The surface this nanobody covers on the ribonuclease P protein component of Enterobacterales is a patch of helix and loop that includes the end of the target's chain. It offers aromatic rings and aliphatic side chains, along with asparagines and backbone groups that can form hydrogen bonds.

Target: MIMKYRFFFKKKLRLLTFKDFQRVFINKPKTRITFLLKILTIKNTFNFPRLGIIVSKKVSKHAYKRNLIKRLIRESFRLSQYYLLNYDFVIIATLNILKINRLKLIFFLKKMWIKYYF

Starting nanobody: QVQLQESGGGLVQAGGSLRLSCAASGFTSSIYSGGWYRQAPGKEREFVAWINPLGSTDYADSVKGRFTISRDNAKNTVYLQMNSLKPEDTAVYYCARADRRRGSLRQYWGQGTQVTVSS

The predicted pose of the binder on its target:
Amino acid sequence: MIMKYRFFFKKKLRLLTFKDFQRVFINKPKTRITFLLKILTIKNTFNFPRLGIIVSKKVSKHAYKRNLIKRLIRESFRLSQYYLLNYDFVIIATLNILKINRLKLIFFLKKMWIKYYF
Amino acid sequence: QVQLQESGGGLVQAGGSLRLSCAASGFTSSIYSGGWYRQAPGKEREFVAWINPLGSTDYADSVKGRFTISRDNAKNTVYLQMNSLKPEDTAVYYCARADRRRGSLRQYWGQGTQVTVSS
């Protein structure tokens, strides 16, 4: 049987406002710090995971590099969305994230999300 | 709903092997995770092994290298191959399964099967 999933990154899956991020920061999130990313998680009350991404100018002053990082994180989340626990995820890039190439970052993100699969 | 049927438990001498099976029936999902927990007398239920929807596996440190989890999706069955069994592996083994329906995570438990490892 061919499994059919639509992997849209719909607006409902996004942490958009300051209040959305603040809810995660202030409610005692579980925190995992790696060389590339700081990952904050809290259980949510929805039937889907949600994603917020922080890539500061300290990581890179070039917007195109920050946007590439955000795109790679979003893409990996989008492809994982139906396997993930119903958490709100805040993903914060560390200063080290540009020290690896694109393919290694994609592989890291894939392995990272698997840890939050049901 | 989903029902889980465990089999393969029993009495075995230390150093021996057993293979546990957990067959799922009912309205099953093709995207699921499953695994095994165990509970020894006087102890809390503890994690043994897990296989996620993509086939990635995880094990308790106490069983790594001795136990192997696998599955056969055509049979809706998850297996636990237990080798080099020790008396401390004696416990009731429970299979567990998780899937997602309409966004909600659902979890199911088997009734448990006794594994006894004699010295």

Every structure and binding outcome here is a computer prediction, and none is measured. Residues are numbered sequentially along each chain, not by an antibody scheme.

At the start, the binder's Ile31 and Ser33 in CDR1, Pro53 and Leu54 in CDR2, and Arg100 and Leu105 in CDR3 meet the target. Each step mutates the running best, which begins as this design.

Q: Does Leu105Ile damage binding to the target?

A: It doesn't; predicted binding improves, and the mutation is kept. Both side chains at this CDR3 position rest against the target's Leu85 and Phe118. With the partners unchanged, isoleucine's branch nearer the backbone may simply fit this greasy spot better.

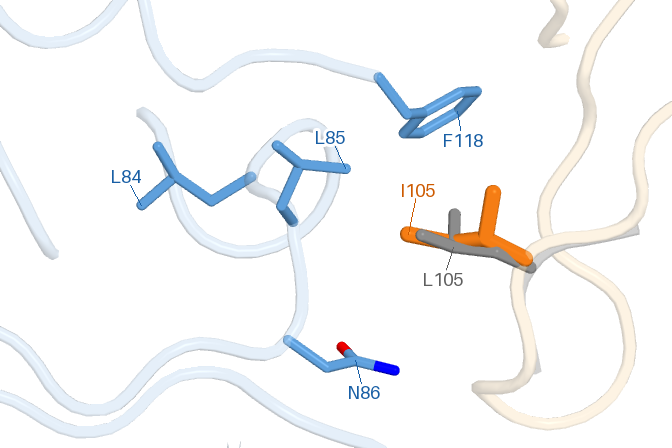
Leu105Ile, with the old side chain gray, the new one orange, and target residues Leu84, Leu85, Asn86 and Phe118 blue. Throughout, dashed lines are the polar contacts of just the one model drawn; the description keeps to bonds found in a majority of the models.

Q: With Arg100Pro, would the binder hold on more firmly?

A: No, far less firmly in the prediction, so arginine stays. From CDR3, it hydrogen-bonds to the target's Asn86 and the backbone of Tyr82 and Leu84, while lying against Phe118. Proline cannot donate such bonds, and the variant has no reliable placement on the target.

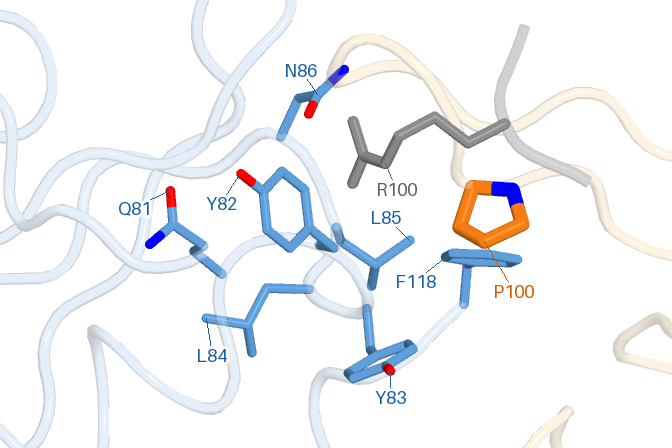
Arg100Pro, laid onto the earlier pose, near target Tyr82, Leu84, Asn86 and Phe118.

Q: Say we put Ser104Arg into the binder. Gain, loss, or no real change?

A: A predicted gain, and a new running best. This CDR3 serine hydrogen-bonds to the target's Asn47, whereas arginine only grazes Asn47 and Asn86. The contacts don't explain the improvement.

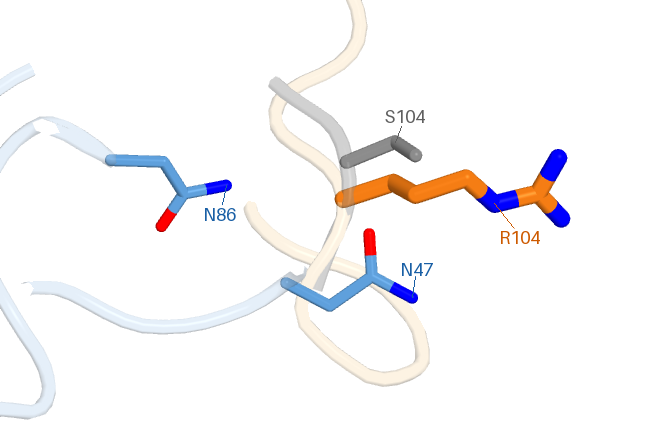
Ser104Arg beside target Asn47 and Asn86.

Q: Is the Asp99Glu variant better, worse, or a tie?

A: Worse, as modelled, and it is dropped. Either acid at this CDR3 position just brushes the target's Phe118. The binder's neighbouring Ala98 even gains packing against that ring, so the cost of the longer side chain has no clear source.

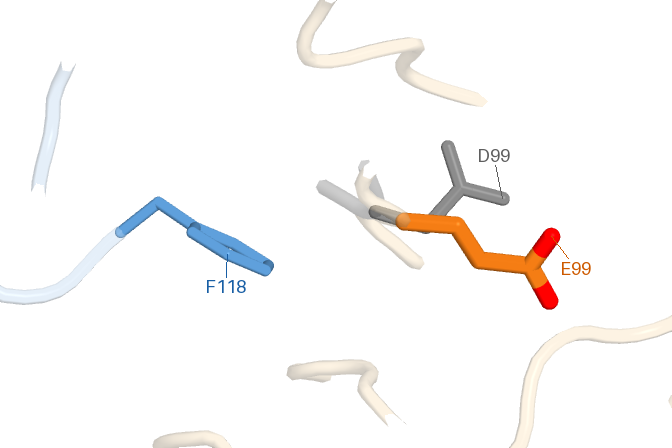
Asp99Glu beside target Phe118.

Q: Does Pro53Val harm binding?

A: It doesn't; predicted binding is about the same, and the running best keeps proline. In CDR2, proline sits against the target's Tyr83 and Phe118. Valine retains both, reaches Tyr117 and adds a backbone-to-backbone hydrogen bond with Phe118.

Nearby, the binder's Asn52 gains a bond to the backbone of target Ile114, and its Leu54 trades Tyr83 for Ile114. However, its Ser33 loses a bond to the Phe118 backbone, so gains and losses may cancel.

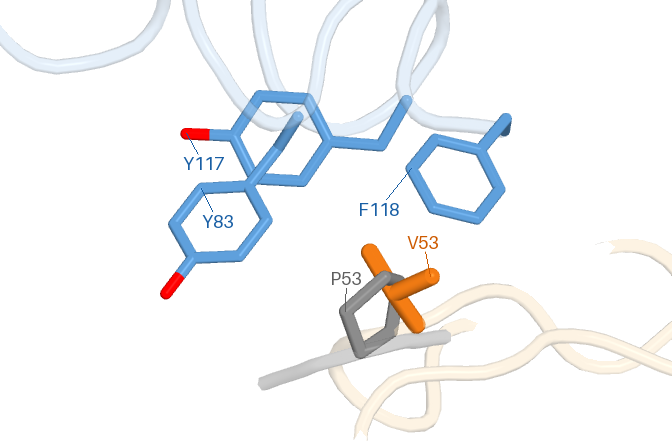
Pro53Val among target Tyr83, Tyr117 and Phe118.

Q: Would Leu54Val give the binder a firmer hold?

A: Yes, the computed hold is firmer, and valine carries forward. Leucine at this CDR2 position touches the target's Tyr83 and Tyr117. Valine adds Ile114, whose backbone also gains a hydrogen bond from the binder's Asn52. A shorter hydrophobic side chain may let the loop settle against the helix.

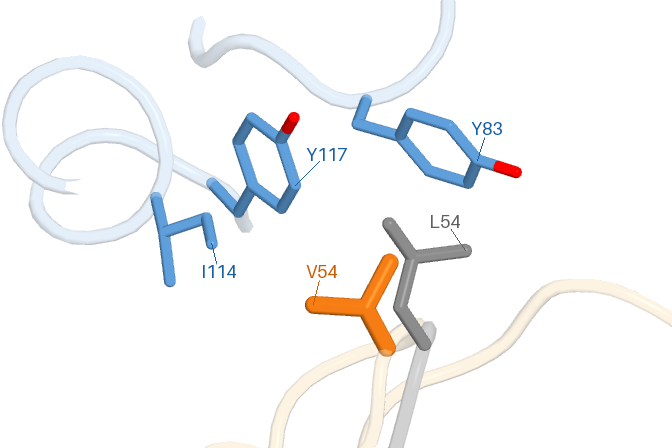
Leu54Val among target Tyr83, Ile114 and Tyr117.

Q: Suppose we introduce Asn52Ser. Gain, loss, or no real change?

A: A large predicted loss, so asparagine remains. This CDR2 residue bonds to the backbone of target Ile114 and leans on Tyr117. Serine may be too short to do both, and the model cannot dock the variant with confidence.

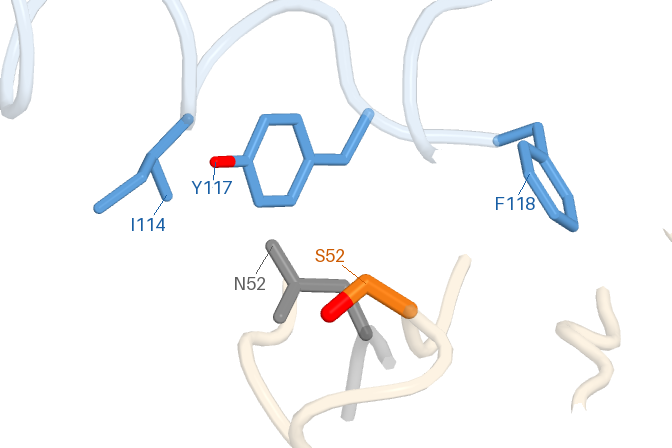
Asn52Ser near target Ile114, Tyr117 and Phe118.

Q: How would you tag the reversal Arg104Ser: better, worse, or tie?

A: Worse by prediction, and arginine is retained. Serine replaces a glancing touch on the target's Asn47 with a hydrogen bond, but the binder's Asn52 loses its bond to target Ile114. A bond restored in one place need not improve the whole interface.

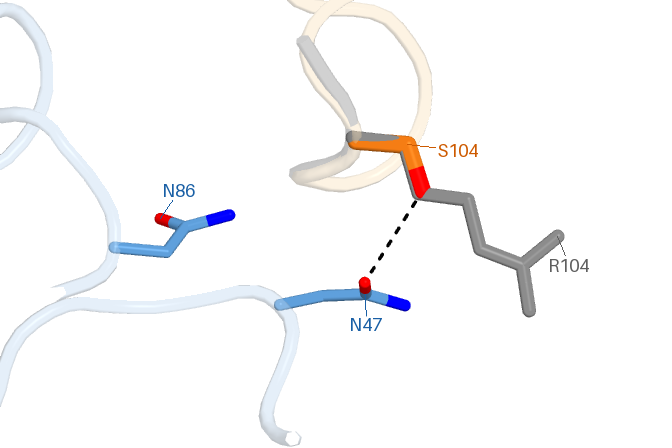
Arg104Ser beside target Asn47 and Asn86.

Q: Is Pro53Gln damaging to binding?

A: It is; predicted binding suffers badly, and the running best stands. Proline's packing against the target's Tyr83 and Phe118 gives way to an uncertain pose. Since valine is tolerated here, the likely trouble is glutamine's length and polarity among aromatic rings.

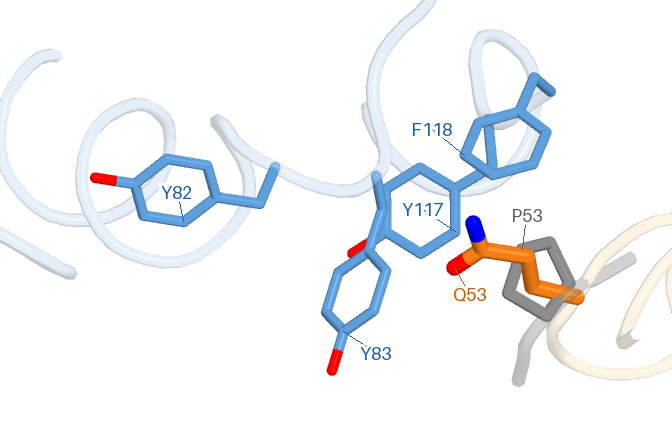
Pro53Gln among target Tyr82, Tyr83, Tyr117 and Phe118.

Q: Would the binder grip more tightly with Asn52Ile?

A: No, its expected grip is far weaker, and the mutation is discarded. No dependable binding arrangement emerges. Isoleucine could in principle lean on the target's Tyr117, but its side chain cannot hydrogen-bond to Ile114. Taken with serine, this suggests that both reach and polarity matter.

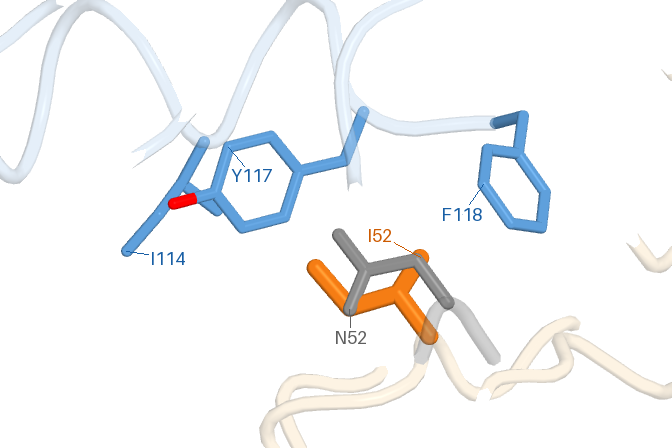
Asn52Ile near target Ile114, Tyr117 and Phe118.

Q: Say we build in Trp50Val. Does binding rise, fall, or stay level?

A: It falls steeply in the model, so tryptophan stays. This CDR2 residue only skims the target's Phe118, and valine makes no consistent contact. The binder's Ile31 picks up Phe118, but its Ser33 loses both packing and hydrogen bonding there, and its Asn52 loses the bond to target Ile114. The bulky ring may brace the residues that do the binding.

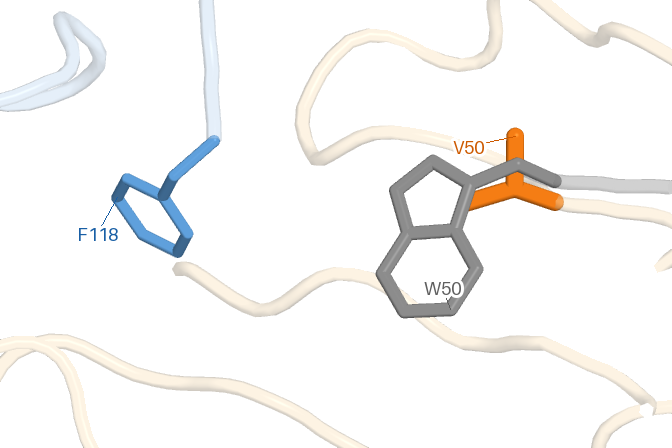
Trp50Val beside target Phe118.

Q: Better, worse, or tie for Ser33Val?

A: Far worse, as computed, and it is not kept. Serine in CDR1 nestles against the target's Phe118 and hydrogen-bonds to its backbone. Valine removes the hydroxyl and adds bulk, either of which could explain why the variant has no convincing pose.

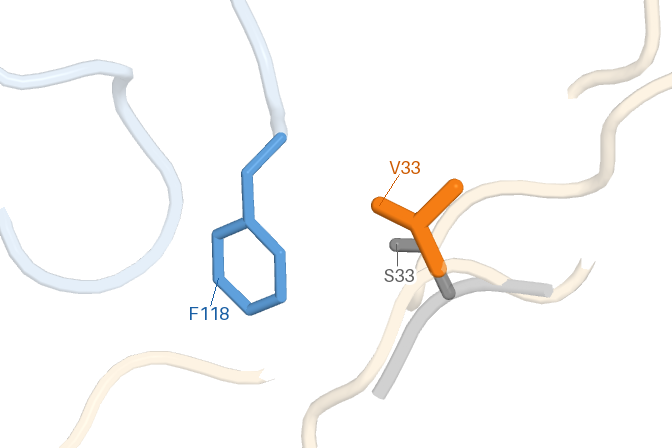
Ser33Val, laid onto the earlier pose, beside target Phe118.

Q: Does Ser33Val/Ser56Gln/Arg100Thr weaken binding?

A: It does; predicted binding drops sharply, and none of these carries forward. Beforehand, the binder's Ser33 bonds to target Phe118, its Arg100 bonds to Tyr82, Leu84 and Asn86, and its Ser56 in CDR2 lightly touches Ile114. Afterwards, the binder cannot be placed reliably. Ser33Val is very costly by itself, so this step cannot tell us what the other two do.

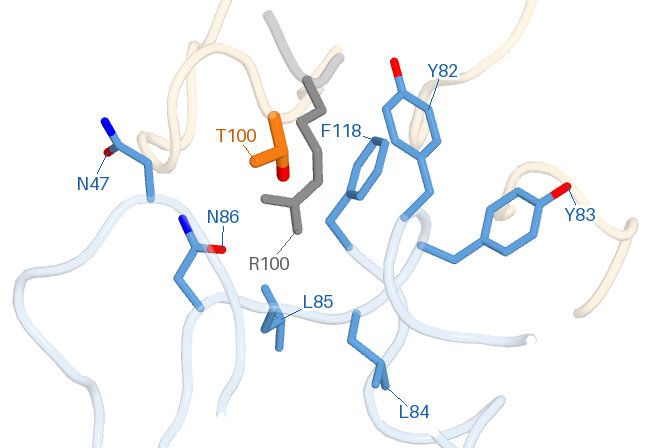
Arg100Thr in the combined variant, laid onto the earlier pose, near target Tyr82, Leu84, Asn86 and Phe118.

Q: With Arg100Thr alone, would the binder hold more firmly?

A: No, much less firmly by prediction, and the running best is unchanged. Threonine can hydrogen-bond, but is probably too short to span the target's Tyr82, Leu84 and Asn86 as arginine does. The pose is again uncertain.

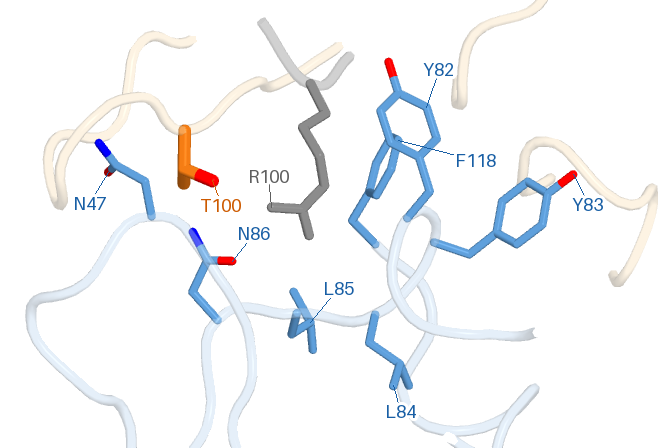
Arg100Thr, laid onto the earlier pose, near target Tyr82, Leu84, Asn86 and Phe118.

Q: Suppose we use Arg100Ile. Gain, loss, or no real change?

A: A heavy predicted loss, and arginine keeps its place. A hydrophobic side chain might suit the target's Phe118, but offers no hydrogen bonds to Asn86 or the nearby backbone. The model finds no trustworthy fit.

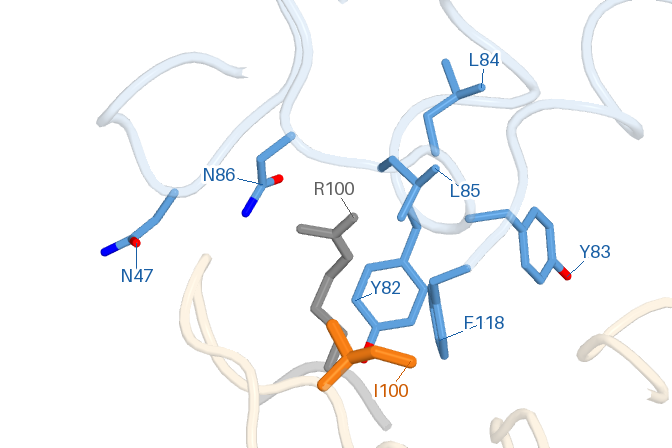
Arg100Ile, laid onto the earlier pose, near target Tyr82, Leu84, Asn86 and Phe118.

Q: Which tag fits Arg104Asn: better, worse, or tie?

A: A predicted tie, so the running best keeps arginine. Both residues graze the target's Asn47. Asparagine also brushes Asn86, and the binder's Arg102 gains a backbone hydrogen bond to Asn47. A positive charge at position 104 therefore seems unnecessary.

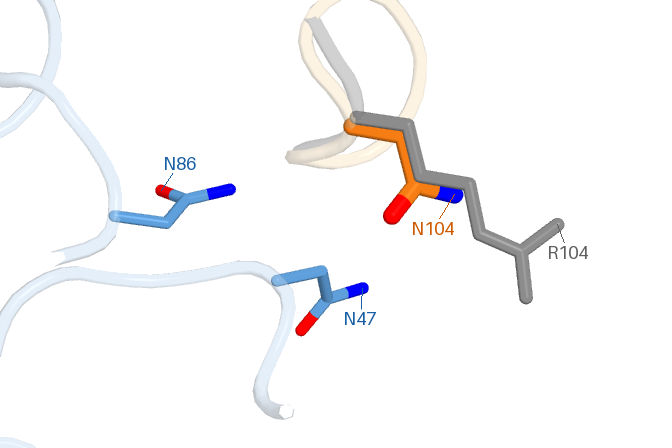
Arg104Asn beside target Asn47 and Asn86.

Q: Does Gly34Asn/Pro53Val/Ala98Arg damage binding?

A: It doesn't; predicted binding improves, and all three mutations are kept. Position 34 in CDR1 has no lasting target contact before or after. Val53 again adds packing on target Tyr117 and a backbone bond to Phe118, using a backbone that, unlike proline's, can donate as well as accept. In CDR3, Arg98 presses against Phe118, which alanine scarcely reaches.

Pro53Val alone ties in an earlier design, so the gain may depend on its companions or on Leu54Val, added since. No single mutation can take the credit.

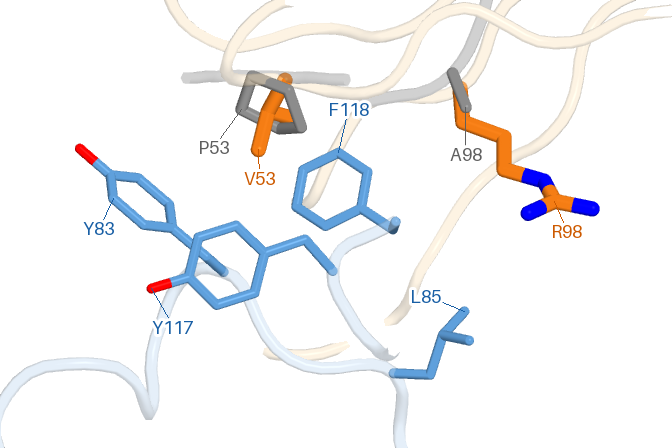
Pro53Val and Ala98Arg among target Tyr83, Leu85, Tyr117 and Phe118.

The overall best design carries Gly34Asn/Pro53Val/Leu54Val/Ala98Arg/Ser104Arg/Leu105Ile. It is predicted to bind far better than the starting nanobody, and its interface is modelled with confidence.

Final nanobody: QVQLQESGGGLVQAGGSLRLSCAASGFTSSIYSNGWYRQAPGKEREFVAWINVVGSTDYADSVKGRFTISRDNAKNTVYLQMNSLKPEDTAVYYCARRDRRRGRIRQYWGQGTQVTVSS

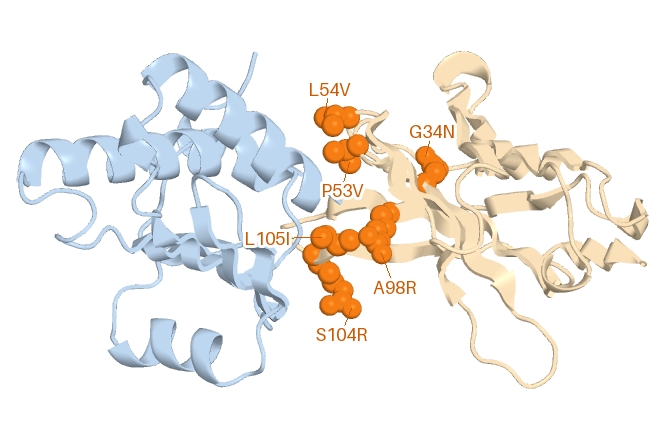
The whole final complex, with the target pale blue, the binder pale orange, and side chains that differ from the start as orange spheres.

The predictions favor a binder that surrounds the target's terminal Phe118 and covers nearby Tyr83, Leu85, Ile114 and Tyr117. Compact, branched hydrophobic residues suit this job: valine at binder position 54, isoleucine at 105, and valine at 53 in the company of Asn34 and Arg98. The binder's Ile31 adds packing on Tyr83.

They also favor specific hydrogen bonds to the target's backbone. The binder's small Ser33 bonds to Phe118, its Asn52 to Ile114, and its long Arg100 to Tyr82 and Leu84. Target Asn86 is held by both Arg100 and the backbone of binder Gly103. At the edge of the interface, position 104 does better with arginine than serine, and about as well with asparagine.

The changes to avoid are replacements of the binder's Ser33, Asn52 or Arg100, where every one tried is predicted to be very costly, as is glutamine at 53. Light contact is no guarantee that a position is free to change, either: the predictions strongly prefer bulky Trp50 to valine, and prefer Asp99 to the longer glutamate.